Changing side chains on a minibinder for an IclR-ED domain

The surface this binder covers combines exposed strand edges with a largely hydrophobic helix face. It belongs to an IclR-ED domain-containing protein from Microbacteriaceae, and the binder is a 94-residue miniprotein. Every structure here, and every gain, loss or tie, is computed rather than measured.

The target sequence: MLNGLDIVYIARVAARRIMSVSISVGTRLPTYTTSMGRVLLAALVADALAYHLDQVRFEARTLHTLRDRASLVANLDRVRVDGYSLIDQELELGLRSIAVPIISAGTTVAAINISVATGTFSTDQMRDILLPPLRRAADLIGRDASQ

The starting binder: SDEDRRRRFERLARFQFDPNGEILIVNFLFISPEDDDDDEDEDEEEEEEEERVERKARRYFVRLVEAFREEASDSDDDDDELEVVYRMLAPFLN

Predicted complex (target, then binder):
């Protein structure tokens, strides 16, 4: 039986630091299961939001995924009030994300997020520890973009 | 046209870190401004645009790392967790 040995071996090998950067272009509606997608949807005026929501297919990715338009609209209202979106395993089990808008001259021009494995930060820790520097970065970036 | 501008609504810059099998991902999602420089007929300009987006994303990444550093210095109780995130990100400032 090598299951315990296999687990120990995998943990030792996986201790490498890796960074990658990629750029991609999207021509689709913002994905409602992502933290940045909800930030962008929350920034739309009512008519534009309704137009986009009419085209959403509500397909559960996990047991946690929002399943209908009314639930999504309610969540977007909270995102507008709170100024951030937290996605807890709605896109993929074991994945947690928090996002804020980058606003320049009163217009949302971008979004920034941090995604982590659920074992590293709880939802309270995402809000209490990761959100403050995320908001500060978004504020500084938004001021730079205004120039 | 409106369709051409919609095709350029968002560009995603993704910074992915996996230092101990514990994934940390930072994304920037940019919305194209309405006033695009619109020489869409030239492939060379599109590649230059992607390079400009990557350089912008790296500048904004520096702002994020600086924000984590500042929050760590301002907080007594959460310094260890913020410092861990800062130490994961700081080597990539260049």

At the outset, the binder's first strand pairs with the target's S20 to G26, and its second with V109 to S115. Its second helix lies along the target's P132 to D144, and its third reaches F121, Q125 and I129. Each candidate is built on and compared with the baseline, the best design so far.

The binder bearing L64Q+E81R is predicted to stick far worse than the baseline. In the second helix, L64 rests against the target's I112, L134 and A137, while E81, in the third, hydrogen bonds to the target's Q125. The candidate has no reliable pose. A polar glutamine may suit that greasy patch poorly, but either change could be responsible.

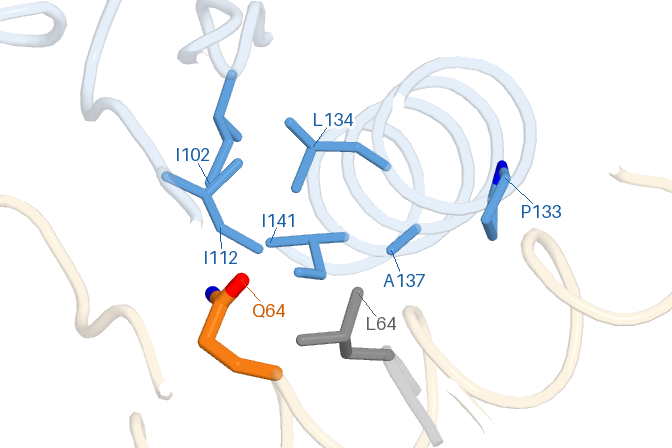
L64Q laid onto the earlier pose near the target's I112, L134 and A137, with the old side chain gray, the new one orange and target residues blue. Here and below, any dashes link polar atoms that lie close in one sampled model; the text counts only contacts that most of the models share.

For F68Y+E81L, predicted binding is about steady. In the second helix, Y68 keeps phenylalanine's contacts with the target's I114, L130 and P133 and adds a hydrogen bond to the L130 backbone. L81 trades its hydrogen bond for packing on the target's F121 and Q125. Gains and losses may cancel as the pose shifts, and neither change is kept.

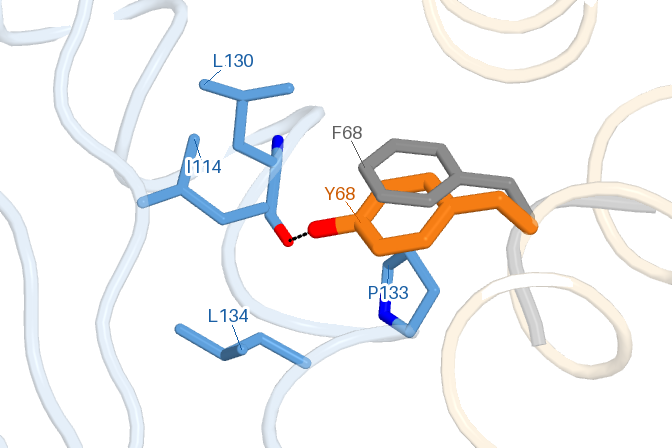
F68Y beside the target's I114, L130 and P133.

I31L+Y60I comes out as a likely far looser binder, with no dependable pose. In the baseline, I31 pairs its backbone with the target's V109 and touches L40, while Y60, on the second helix, leans on the target's I141. Leucine is less suited to strands and isoleucine lacks the ring's reach, so either might hurt.

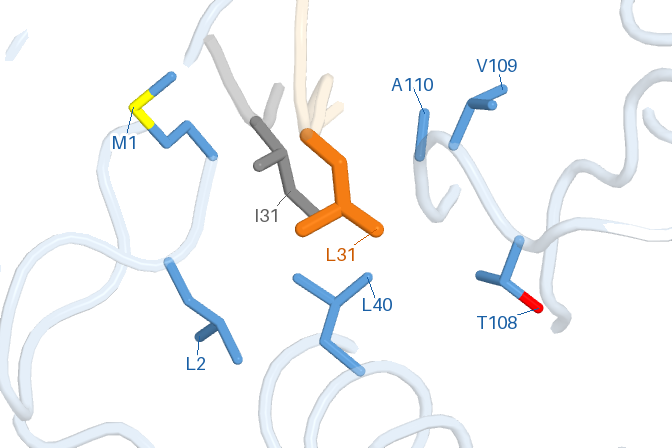
I31L near the target's L40, T108 and V109.

With R7H+E54W, the binder is expected to stick about as well as the baseline, which stays. R7, in the first helix, touches the target's T27, and E54, in the second, touches its V21 and I23. Neither replacement holds a lasting contact, suggesting that these contacts contribute little.

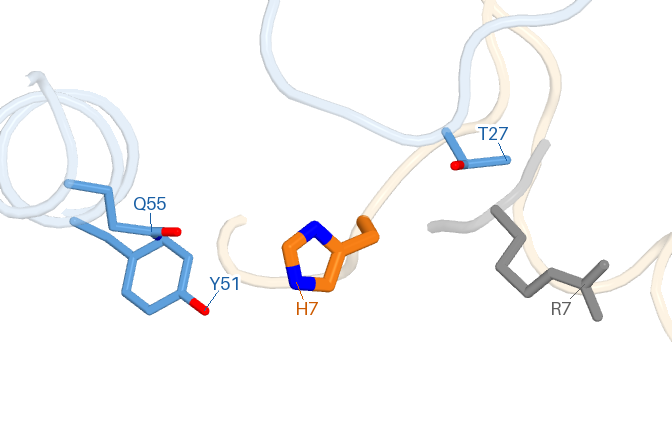
R7H near the target's T27, Y51 and Q55, with the old binder laid onto the new pose.

For R58D+V85Q, modelled binding is again about level. Reversing the charge at 58, in the second helix, turns a glancing contact into a salt bridge with the target's R12. In the third helix, glutamine gives up valine's packing on the target's F121. The two may offset each other, and neither is carried forward.

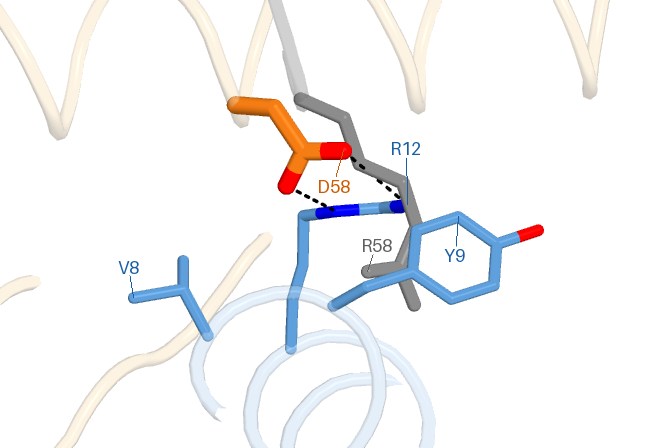
R58D near the target's V8, Y9 and R12, with the old binder laid onto the new pose.

N27Y+F30Y, both in the second strand, gives a likely looser binder. Y27 keeps the backbone bonds to the target's N113 and reaches Y9, but loses asparagine's side-chain hydrogen bond to N113. Y30 finds the target's I10, where phenylalanine only grazed V109 and A110. The added packing may not repay the lost bond and shifted pose.

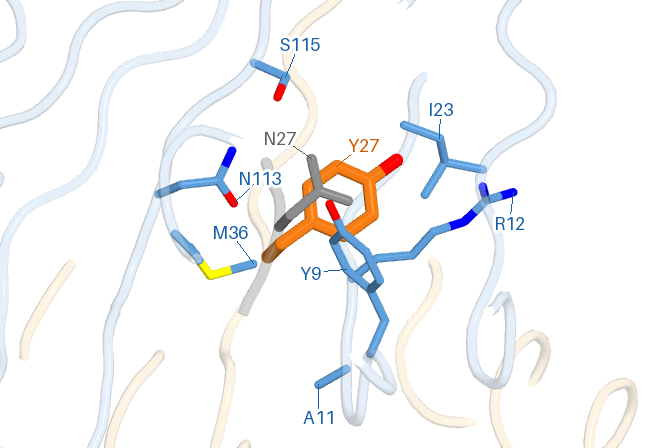
N27Y among the target's Y9, M36 and N113.

The binder carrying F28W+E81Y is predicted to hold on far more weakly. F28, in the second strand, sits against the target's I112, and E81 against its I129. Both replacements are bulkier and might crowd the interface, though without a trustworthy pose that remains a guess.

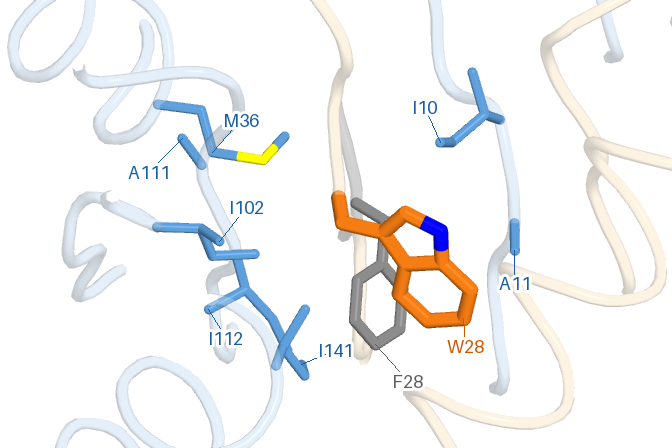
F28W near the target's I102, I112 and I141.

For E54K+E81K, predicted binding is higher, and this becomes the baseline. K54 only brushes the target's I23, where glutamate packed on V21 and I23. K81 exchanges the hydrogen bond with the target's Q125 for one to the T120 backbone, and lies along F121, Q125 and I129. Lysine's greasy stem and polar tip plausibly suit this spot, although the changes are not tested apart. Positive charge is no guarantee, given the earlier candidate with arginine here.

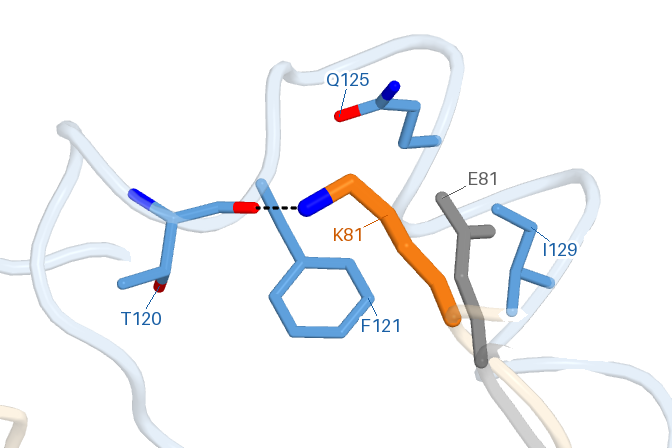
E81K beside the target's T120, F121, Q125 and I129.

F68Y+F92Y is modelled as looser than the new baseline. Y68 again bonds to the backbone of the target's L130, but Y92, in the third helix, loses phenylalanine's contact with the target's M19. The binder's E70 and E71 also lose packing on the target's R136. Since F68Y appeared in a tie before, F92Y or the altered background may be the cause.

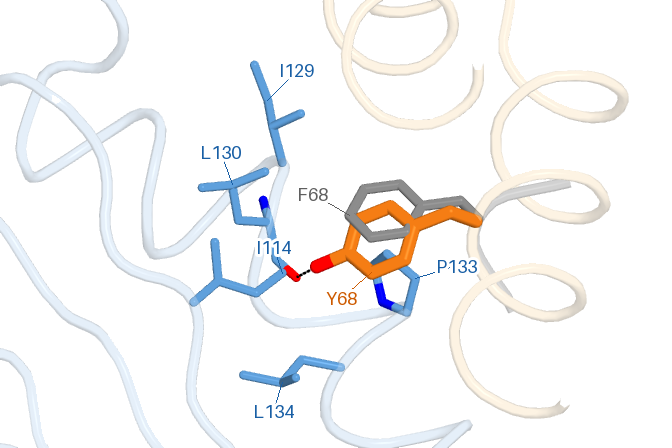
F68Y near the target's I114, I129, L130 and P133.

The binder bearing V26S+R63I is expected to stick far worse. In the second helix, I63 still packs on the target's L140 and I141 but cannot make arginine's salt bridge with D144. In the second strand, valine skims the target's N113 and I114, whereas S26 pairs its backbone with V13 in a shifted pose. Losing the charge pair and a strand-favoring valine could both matter.

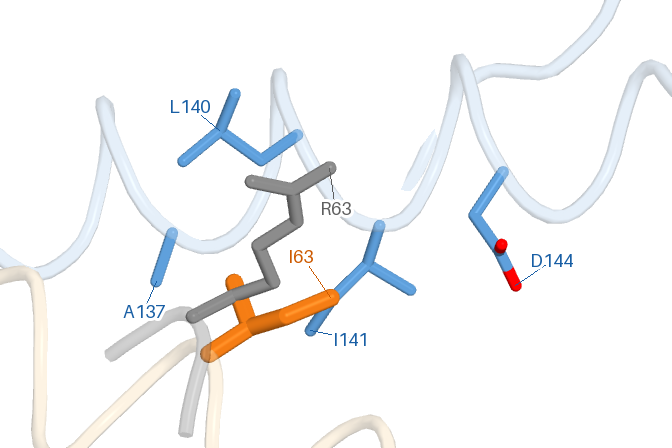
R63I beside the target's L140, I141 and D144.

For I23L+N94R, computed binding holds about steady, and the baseline stays. At the start of the second strand, leucine loosens isoleucine's contact with the target's A117. Position 94, the binder's tail, makes no stable contact either way. Both sites appear peripheral.

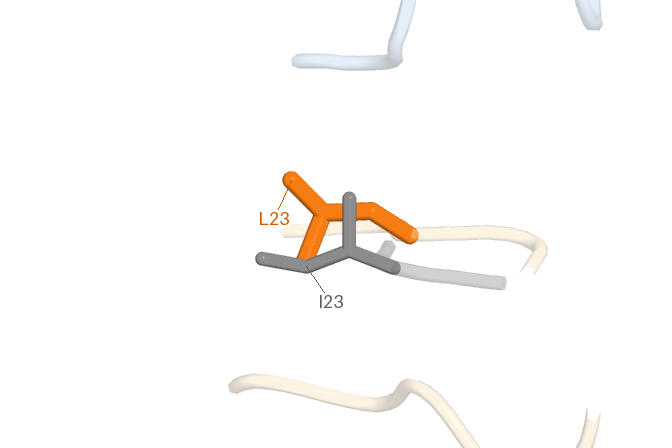
I23L, with the old binder laid onto the new pose and no target residue close enough to draw.

I25Y+L64V yields a likely tighter binder and takes over as the baseline. In the second strand, Y25 keeps the backbone bond to the target's S115 and adds packing against it. V64 touches only the target's A137, giving up I112 and L134, while the binder's L24 gains the target's V116. A smaller residue at 64 may let the strand settle, but the contacts cannot assign the credit.

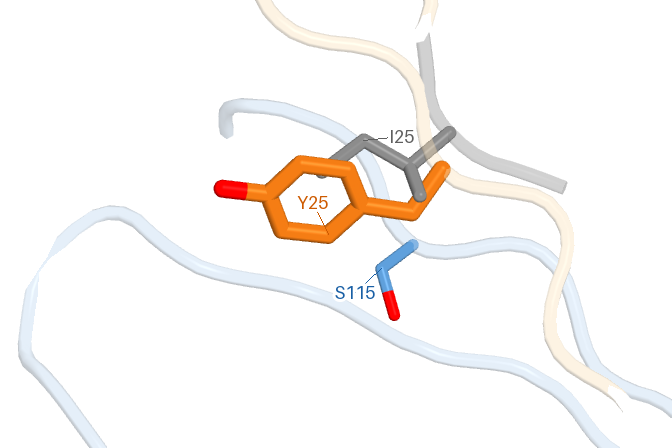
I25Y next to the target's S115.

With V26M+V64I, the binder is predicted to stick far worse, and no convincing pose emerges. The baseline's valines touch the target's I112 and A137, respectively. Both replacements are larger, yet the still longer leucine was accommodated at 64 earlier, so size there is not a sufficient explanation.

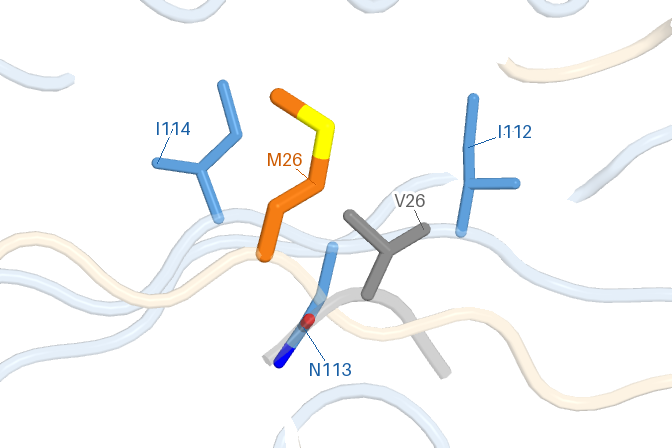
V26M near the target's I112, N113 and I114.

For V53L+A67Y, both in the second helix, predicted binding is much lower, again without a reliable pose. V53 has no regular target contact in the baseline, whereas A67 nestles against the target's P133, R136 and A137. A tyrosine ring probably lacks room there, though V53L may contribute.

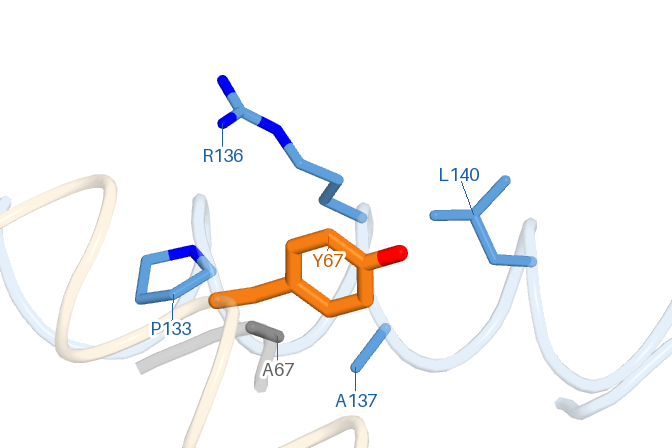
A67Y facing the target's P133, R136 and A137.

L12M+F68L is modelled as far looser. In the first strand, M12 reaches the target's Y9, I10 and M36 in place of L2. L68 keeps the target's P133 but loses I114 and L130, suggesting that leucine cannot fill the space the ring occupies.

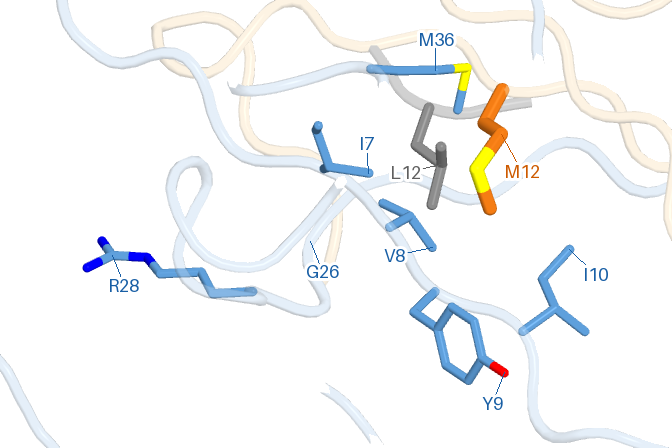
L12M near the target's Y9, I10 and M36.

The binder bearing R6K+L82Y is expected to stick much less well. Position 6, in the first helix, stays clear of the target either way. In the third helix, Y82 keeps leucine's contact with the target's I129, adds P133 and hydrogen bonds to the backbone of D128 and I129. The pose shifts, but these richer contacts do not explain the drop.

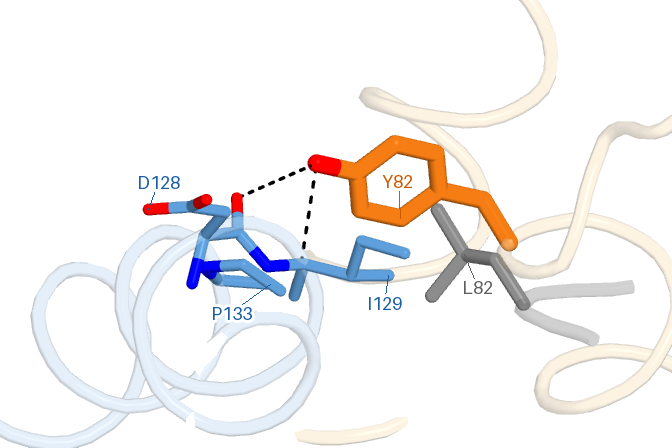
L82Y beside the target's D128, I129 and P133.

For R58L+F68L, computed binding is far lower. Neither residue at 58 holds a contact, while L68 again lets go of the target's I114 and L130, and the binder's K81 again slips off the target's I129. The same damage with two different partner changes points toward F68L.

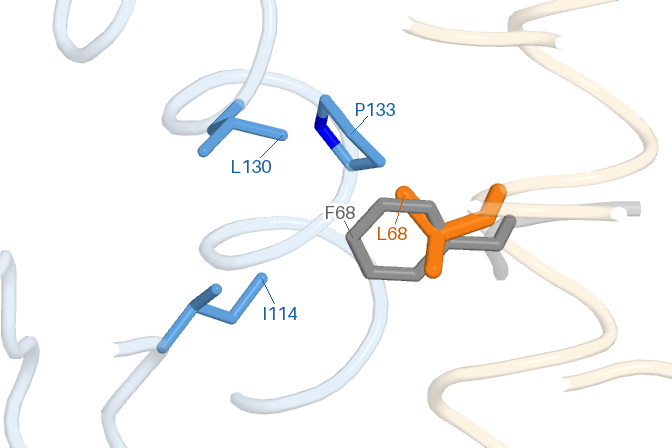
F68L near the target's I114, L130 and P133.

The best design overall carries I25Y+E54K+L64V+E81K. It is predicted to bind far better than the start, with a confidently modelled interface.

Its sequence: SDEDRRRRFERLARFQFDPNGEILYVNFLFISPEDDDDDEDEDEEEEEEEERVKRKARRYFVRVVEAFREEASDSDDDDDKLEVVYRMLAPFLN

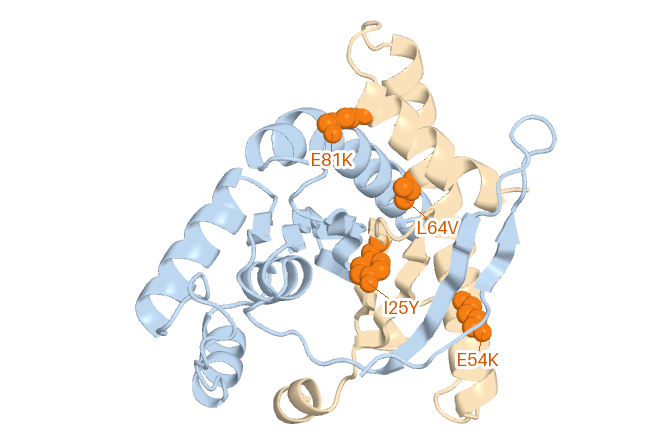
The final complex, with the target pale blue, the binder pale orange and the changed side chains as orange spheres.

The predictions favor a binder whose second strand pairs with the target's V109 to S115 through positions 25, 27, 29 and 31. Along it, they favor tyrosine at 25, asparagine at 27 to bond with the target's N113, and the existing hydrophobic residues at 26, 28, 29 and 31.

On the helices, they favor an aromatic ring at 68 against the target's I114, L130 and P133, tyrosine at 60 on its I141, and small side chains at 64 and 67 by its A137. Arginine at 63 and glutamate at 70 meet the target's D144 and R136, while lysine at 81 and leucine at 82 cover its I129.

They argue against leucine at 68, and more tentatively, since the changes come in pairs, against added bulk at 26, 28, 67 or 82, glutamine at 64, and losing the polar partners of the target's N113 and D144.